User: The target is a type II toxin-antitoxin system RelE/ParE family toxin from Alphaproteobacteria.

Target sequence: MGWVVEFLNVEVRHELEAQPKDILANFLRISRLIEAHGLQKVHEPYVKHLEGRLWEMRMKGRDGIARAVYVTAAERRVVIVRVFTKKTQKTPRSEIELALKRAKEVL

Starting nanobody, numbered sequentially along the chain: EVQLVESGGGLVQPGRSLTLSCAASGSVFNIKYKGWYRQAPGKQRELVAAIDSTSIYYADSVKGRFTISRDNAKNSIYLQMNSLRPEDTALYYCARARANSVFDYYWGQGTQVTVSS

Co-folded model of the target and the binder:
Amino acid sequence: MGWVVEFLNVEVRHELEAQPKDILANFLRISRLIEAHGLQKVHEPYVKHLEGRLWEMRMKGRDGIARAVYVTAAERRVVIVRVFTKKTQKTPRSEIELALKRAKEVL
Amino acid sequence: EVQLVESGGGLVQPGRSLTLSCAASGSVFNIKYKGWYRQAPGKQRELVAAIDSTSIYYADSVKGRFTISRDNAKNSIYLQMNSLRPEDTALYYCARARANSVFDYYWGQGTQVTVSS
């Protein structure tokens, strides 16, 4: 029984698809590590706890780091709820609030 | 394996409408993401509209003019394209993916839409 990475909805999928190709490649690599070996095998610097249920994946690219904010859900699901690029090390409060709102849809 | 077949493209005048269809056959189990993409000559393929079990997305350039819909009994999706413009000219593809699959997409061969006077 393995882990799966999925998107909350088509809007979140599009947020990732809009990222540069190197960011997309890194997201895929982290996701495949989770699916092949389990979430427990993926640690900092690849993932980091944010607040409450929220975690983030860190996808390094040529021009910076993008973040995929996720929650874990029943049946070993990693559900991506927000993808964005940040210009500082700290996740902006507005991104945390949006992700928390979306996370309410995840059981 | 999933096979996708688009239809409904053609040559139309600006301001007219077309309906595109995409039928899927083969093993369609657990394929929840469905989308329409387009590629104009010399440009990258872009997402036009997408649907999954809970949500619908439209690109800003088509909002209010295009509508995605589905018929699960026929394993088909549709793109109703109203108020067509010359910039909508492109090869239109349907795509499908499993909800739990990141970027493992199935693609059709595409159907050409040409909008010109």
């Amino acid at each position: 029984m393995g882990w799966v990475v999925e998107f909350l909805n088509v809007e979140v999928r599009h947020e990732l698809e809009a990222q540069p190709k190197d960011i997309l490649a890194n997201f895929l690599r982290i996701s495949r590590l989770i699916e092949a070996h389990g979430l427990q095998k993926v640690h900092e610097p690849y993932v980091k706890h944010l607040e409450g249920r929220l975690w983030e994946m860190r996808m390094k690219g040529r021009d910076g780091i993008a973040r995929a904010v996720y929650v874990t859900a029943a049946e070993r699901r990693v559900v991506i709820v927000r993808v964005f690029t940040k210009k500082t090390q700290k996740t902006p409060r507005s991104e945390i609030e949006l992700a928390l709102k979306r996370a309410k849809e995840v059981l | 394996e999933v096979q996708l077949v688009e239809s409904g493209g053609g040559l139309v005048q600006p301001g007219r409408s077309l309906t595109l269809s995409c039928a899927a056959s083969g093993s369609v189990f657990n394929i929840k993401y469905k989308g329409w993409y387009r590629q104009a000559p010399g440009k990258q393929r872009e997402l036009v509209a997408a649907i999954d079990s809970t949500s619908i997305y439209y690109a800003d350039s088509v909002k209010g003019r295009f509508t995605i819909s589905r018929d699960n009994a026929k394993n088909s999706i549709y793109l109703q394209m109203n108020s067509l413009r010359p910039e909508d000219t492109a090869l239109y593809y349907c795509a499908r993916a499993r909800a739990n699959s990141v970027f493992d997409y199935y693609w059709g061969q595409g159907t050409q839409v040409t909008v010109s006077s």

All structures and binding outcomes here are predictions, with no affinity measurements behind them.

What does the binder mutation D104E do?

Expert: D104, in the binder's CDR3, has no steady contact with the target, and the prediction is essentially unchanged. E104 finds no lasting partner either, so the same charge on a longer side chain probably makes little difference. The starting nanobody remains the template, the best design so far and the basis for the next.

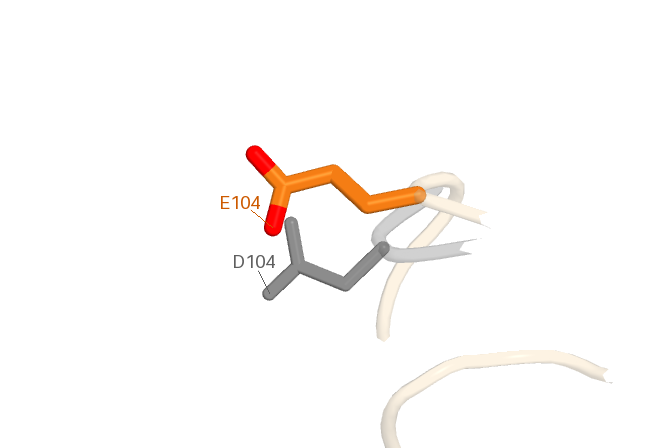
D104E, with the old binder laid onto the new pose, the old side chain gray and the new one orange; target residues, otherwise blue, are too distant to be drawn. Dashes in these pictures mark polar contacts in a single prediction; a bond that most other predictions lack is treated as absent in the text.

User: What about Y57K in CDR2?

Expert: Y57 rests against the target's V10 and H14 and hydrogen-bonds to H14. The design comes out about level, so the template stays. K57 lies against the target's E11 and H14 and forms a salt bridge with E11, but leaves V10. Elsewhere, binder Y33 gains a hydrogen bond to target H14, while binder Y37 loses one to target E17. These exchanges may roughly cancel.

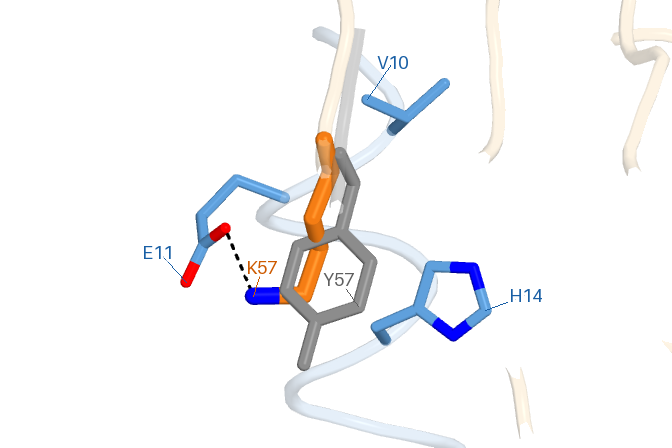
Y57K with target residues V10, E11 and H14.

User: How does Y33E+N100D fare?

Expert: Y33 in CDR1 covers the target's V10 and R13, and N100 in CDR3 touches its V4. The pair brings a large predicted loss, and the binder cannot be placed reliably. Removing a ring and adding two negative charges near the target's E6 and E17 could be unfavorable, but neither mutation can be blamed individually.

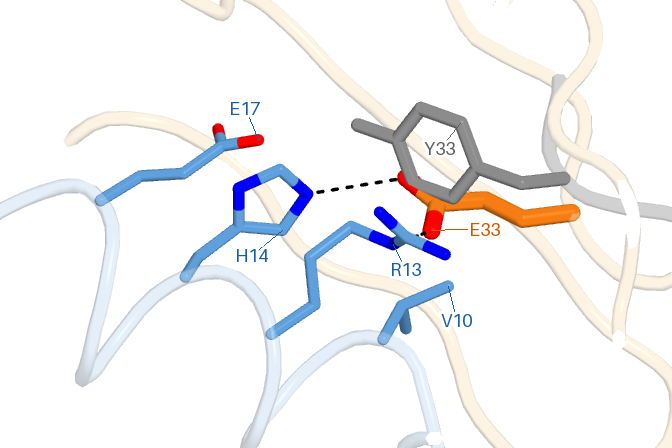
Y33E with target residues V10, R13, H14 and E17.

User: And S55F?

Expert: S55 in CDR2 sits against the target's N9 and hydrogen-bonds to the backbone of its V10. Phenylalanine is predicted to destabilize the complex. No dependable pose shows its contacts, but the ring cannot make serine's hydrogen bond and may be too bulky so close to the target's main chain.

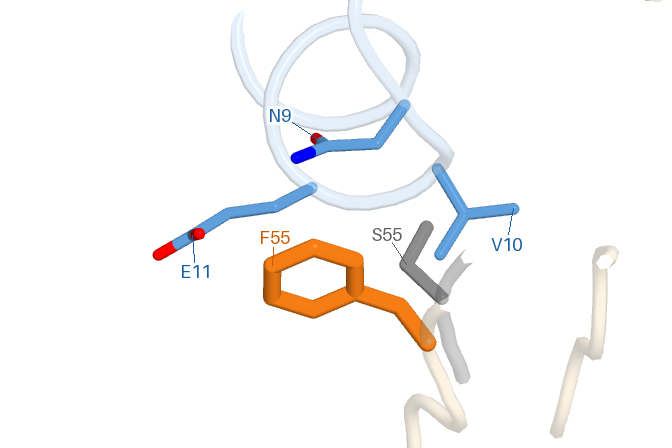
S55F with target residues N9, V10 and E11.

User: What happens with N100L?

Expert: The binder's N100 contacts V4, on a strand of the target. This design comes out behind in the prediction. Leucine might seem a natural partner for valine, but the binding geometry is uncertain and no contacts explain the result.

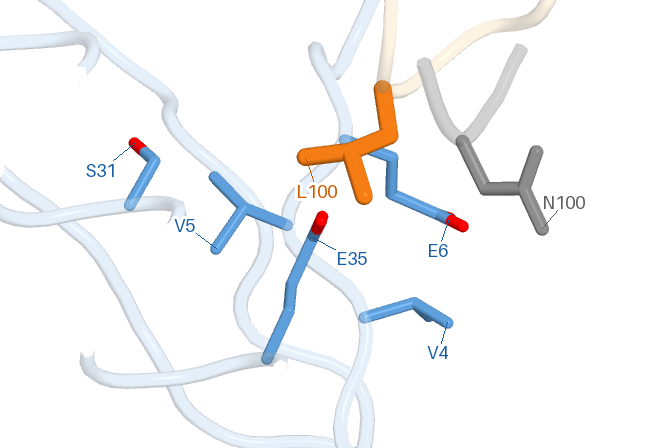
N100L laid onto the earlier design's pose, with target residues V4, V5, E6, S31 and E35.

User: What does A50R do?

Expert: A50 in CDR2 sets its methyl group against the target's V10. Arginine is predicted to destabilize the complex greatly, and no trustworthy arrangement emerges. A long, charged side chain probably cannot fit where alanine meets this nonpolar residue.

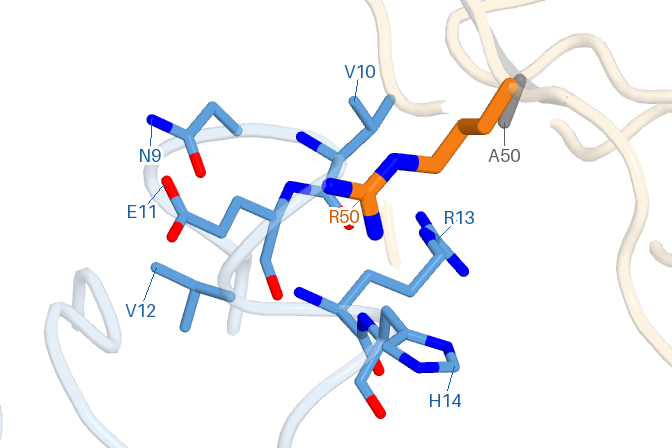
A50R laid onto the earlier design's pose, with target residues N9 through H14.

User: How about D52G+I56L, both in CDR2?

Expert: D52 touches the target's V10 and hydrogen-bonds to its backbone, while I56 only grazes that valine. The result is a predicted loss, with no reliable pose. Glycine has no side chain to make the hydrogen bond and may loosen the loop, although I56L could also contribute.

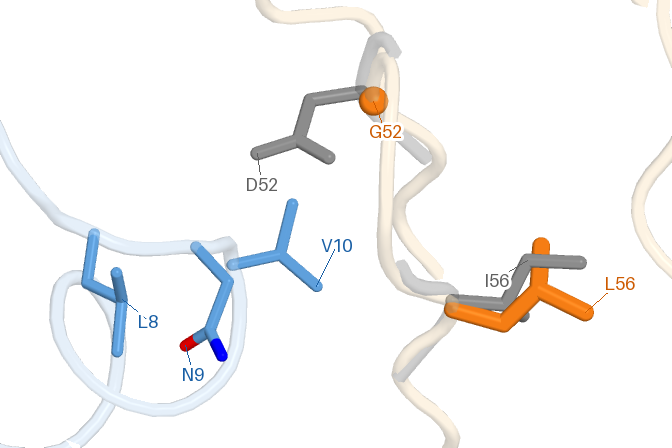
D52G+I56L laid onto the earlier design's pose, with target residues L8, N9 and V10.

User: And D52S+D104K?

Expert: The binder's D52 holds the backbone of target V10, whereas its D104 has no regular partner. The design falls behind in the prediction, and its placement is too uncertain to read contacts from. Serine may be too short to replace aspartate, but the charge reversal at 104 cannot be excluded as a cause.

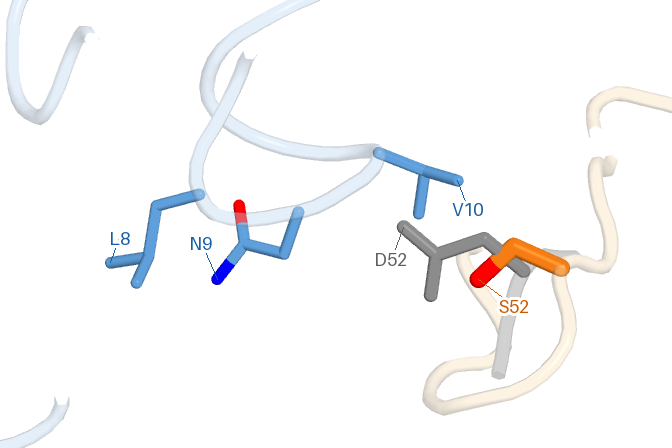
D52S with target residues L8, N9 and V10.

User: What comes of N100I+F103K in CDR3?

Expert: N100 touches the target's V4, and F103 lies against its L16, E17 and L24. Together the mutations are predicted to destabilize the complex, so the starting nanobody is still the template. There is no convincing pose. Lysine would plausibly suit the two leucines less well than an aromatic ring does, though its effect is not separated from that of N100I.

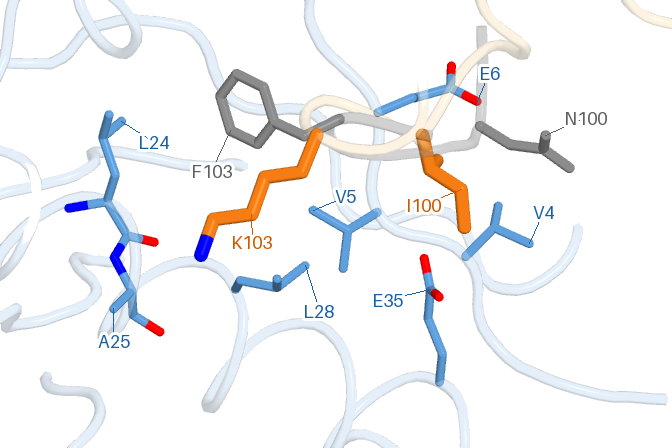
N100I+F103K laid onto the earlier design's pose, with target residues including V4, E6, L24 and L28.

User: What does S55T+Y57L do?

Expert: In CDR2, S55 meets the target's N9 and bonds to its V10 backbone, while Y57 meets its V10 and H14 and bonds to H14. The pair gives a predicted gain and becomes the template. T55 now touches target N9, V10 and E11, and L57 spans target V10, E11 and H14. Binder D52 also gains contact with target N9. Closer packing around the start of this helix may outweigh the two lost hydrogen bonds, but this design alone cannot divide the credit.

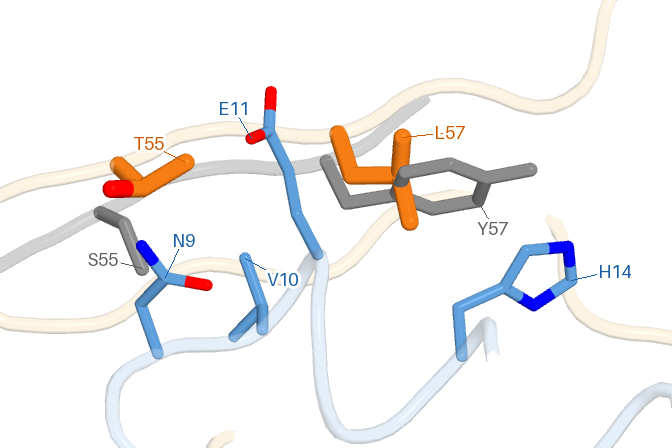
S55T+Y57L with target residues N9, V10, E11 and H14.

User: What if L57Y is made while T55 stays?

Expert: The binder's L57 lies across target V10, E11 and H14. Restoring tyrosine comes out behind in the prediction. Y57 touches and hydrogen-bonds to H14 but lacks the other two contacts, while binder V102 and F103 pick up target V5 and L16, respectively. This isolates a contribution from leucine, which seems to fit the helix surface better, and the template keeps it.

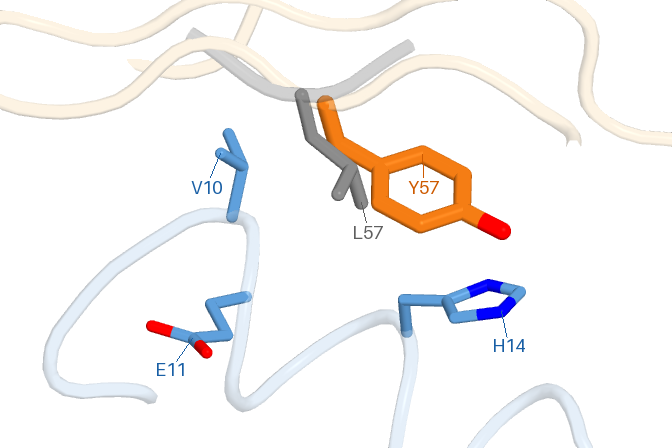
L57Y with target residues V10, E11 and H14.

User: How does D52N fare?

Expert: In the template, D52 sits against target N9 and V10 and hydrogen-bonds to the V10 backbone. The mutation causes a large predicted loss and leaves no credible pose. Asparagine has nearly the same shape, which points to charge. V10 begins a helix, where exposed backbone NH groups favor a negative acceptor, and that would also fit the losses in the glycine and serine designs.

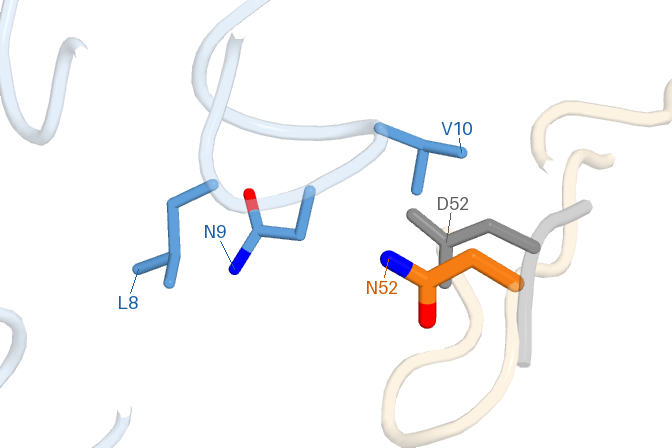
D52N with target residues L8, N9 and V10.

User: What about Y33Q in CDR1?

Expert: Y33 leans on the target's V10 and R13. The prediction shows no real change, and the template keeps tyrosine. Q33 still touches V10 and adds a hydrogen bond to R13. However, binder Y105 loses its own bond to that arginine and binder N100 loses contact with target E6, which may offset the new bond.

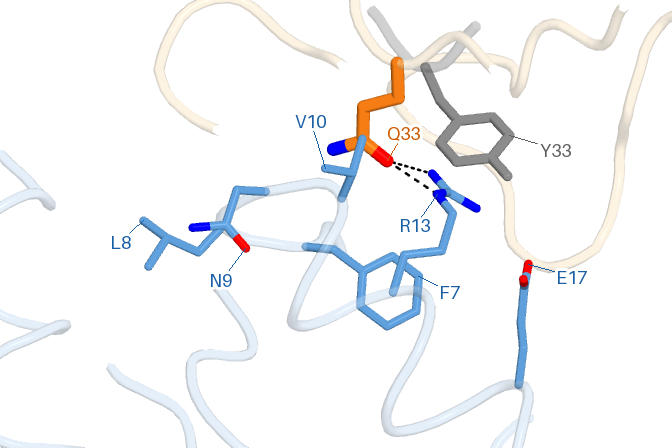
Y33Q with target residues F7, L8, N9, V10, R13 and E17.

User: And Y33F?

Expert: This removes only the hydroxyl from the binder ring that touches target V10 and R13. It comes out ahead in the prediction and joins S55T+Y57L in the template. F33 keeps both contacts and reaches the target's F7 and N9 as well. Binder K32 gains a hydrogen bond to the backbone of target L8, while binder N100 leaves target E6. Without a hydroxyl that needs a polar partner, the ring may settle more snugly between F7 and V10.

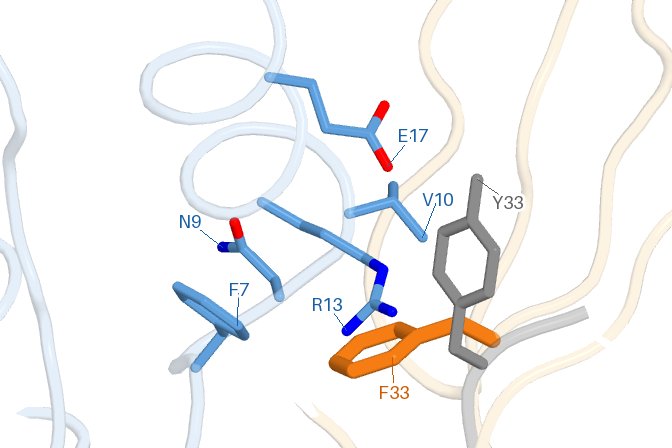
Y33F with target residues F7, N9, V10, R13 and E17.

User: What happens with Y105E in CDR3?

Expert: Y105 lies against the target's R13 and hydrogen-bonds to its R13 and E17. Glutamate is predicted to stabilize the complex and is carried into the template. E105 itself makes no steady target contact. Instead, the backbone of binder F103 bonds to R13, binder V102 trades target L28 for L16, and binder T55 gains contact with target E11. Removing the tyrosine may let CDR3 settle differently around R13, though no direct contact explains why glutamate suits the position.

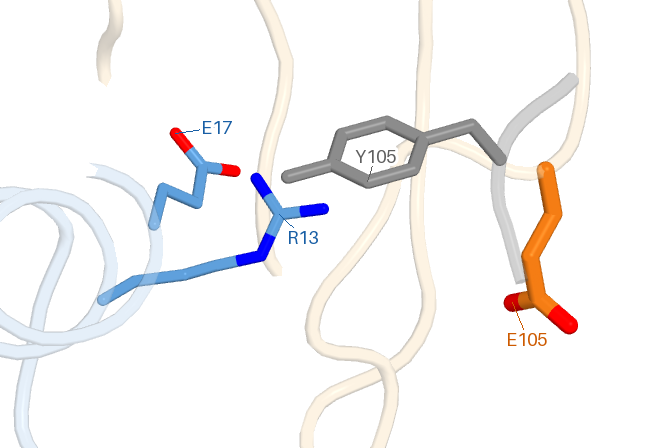
Y105E with target residues R13 and E17.

User: How does I51V+L57Y do on this template?

Expert: In CDR2, I51 only brushes the target's V10, while L57 covers its V10, E11 and H14. The design comes out far behind in the prediction and is not kept. V51 remains marginal, and Y57 touches and bonds to H14 alone. Binder K32 loses its hydrogen bonds to the backbone of target F7 and L8, and binder F33 loses target F7. New contacts from binder Y37 to target E17 and binder F103 to target L28 apparently do not compensate. The binder may have shifted, and either mutation could contribute.

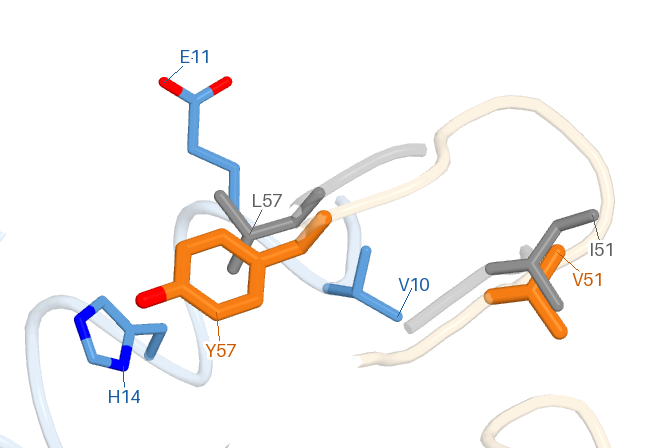
I51V+L57Y with target residues V10, E11 and H14.

User: What does T55S do?

Expert: The binder's T55 hydrogen-bonds to target N9 and touches N9, V10 and E11. With serine the prediction is about even, so threonine stays. S55 keeps the bond and the contact with N9 but gives up the other two residues, suggesting that threonine's extra methyl group adds little.

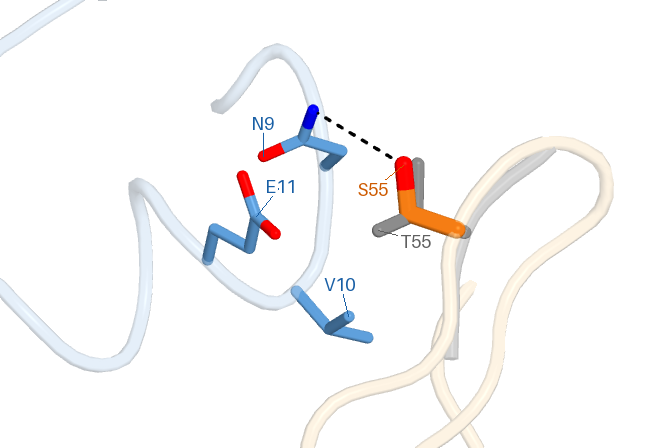
T55S with target residues N9, V10 and E11.

User: And L57Y by itself on the current template?

Expert: The binder's L57 again starts out against target V10, E11 and H14. Tyrosine produces a large predicted loss, even without I51V. Y57 touches V10 and H14 and bonds to H14, but misses E11. Binder K32 loses its bonds to the backbone of target F7 and L8, and binder A99 leaves target E6. In exchange, binder Y37 and V102 reach target E17 and V5, respectively, and binder N100 forms a backbone hydrogen bond with target F7. The larger ring probably displaces the binder enough to disturb contacts in the other loops.

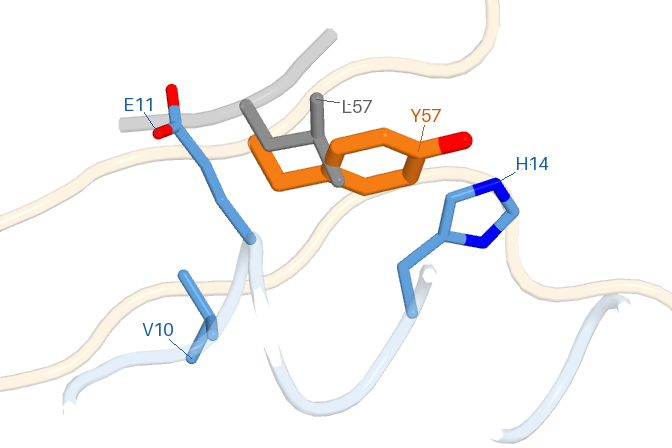
L57Y with target residues V10, E11 and H14.

User: Which design is best overall, and what does this target want from a binder?

Expert: The best carries Y33F+S55T+Y57L+Y105E. It shows a large predicted gain over the starting nanobody, and its interface is modelled with moderate confidence.

Final sequence: EVQLVESGGGLVQPGRSLTLSCAASGSVFNIKFKGWYRQAPGKQRELVAAIDSTTILYADSVKGRFTISRDNAKNSIYLQMNSLRPEDTALYYCARARANSVFDEYWGQGTQVTVSS

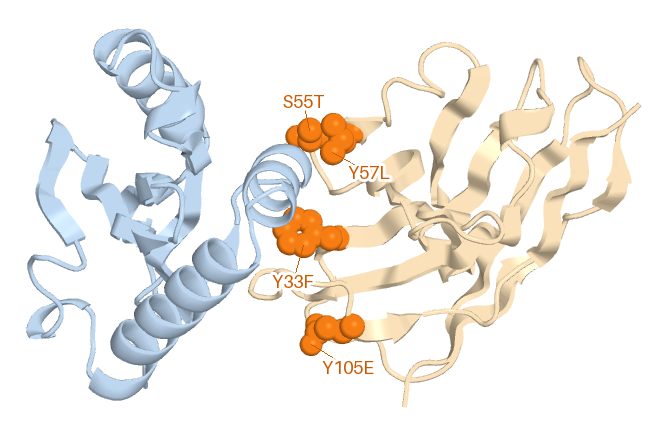
The whole final complex, with the target pale blue, the binder pale orange and the side chains that differ from the start as orange spheres.

The predictions favor a close fit around the target's N9 to H14. On the binder, that means a small residue at 50 against target V10, aspartate at 52 for the V10 backbone, and serine or threonine at 55 beside target N9. Leucine is preferred at 57, across target V10, E11 and H14, and phenylalanine at 33, among target F7, V10 and R13.

In the final model, binder K32 and A99 also hydrogen-bond to the target's backbone around F7. Binder V102 and F103 supply nonpolar side chains to the patch formed by target F7, L16, L24 and F27. Target R13 is held by the backbone of binder residues 101 to 103 and by a salt bridge from D104, although that aspartate also lies near the like-charged target E17. Most of these contacts are not tested individually. At binder position 105, glutamate is favored over tyrosine despite having no steady contact.

The predictions argue against arginine at binder position 50, phenylalanine at 55, tyrosine at 57, leucine at 100 and a neutral replacement for D52. Acidic residues at 33 and 100 and lysine at 103 are also suspect, though they appear only in paired mutations. Overall, the models favor keeping the aspartate on the target's backbone and surrounding it with compact, closely fitting side chains.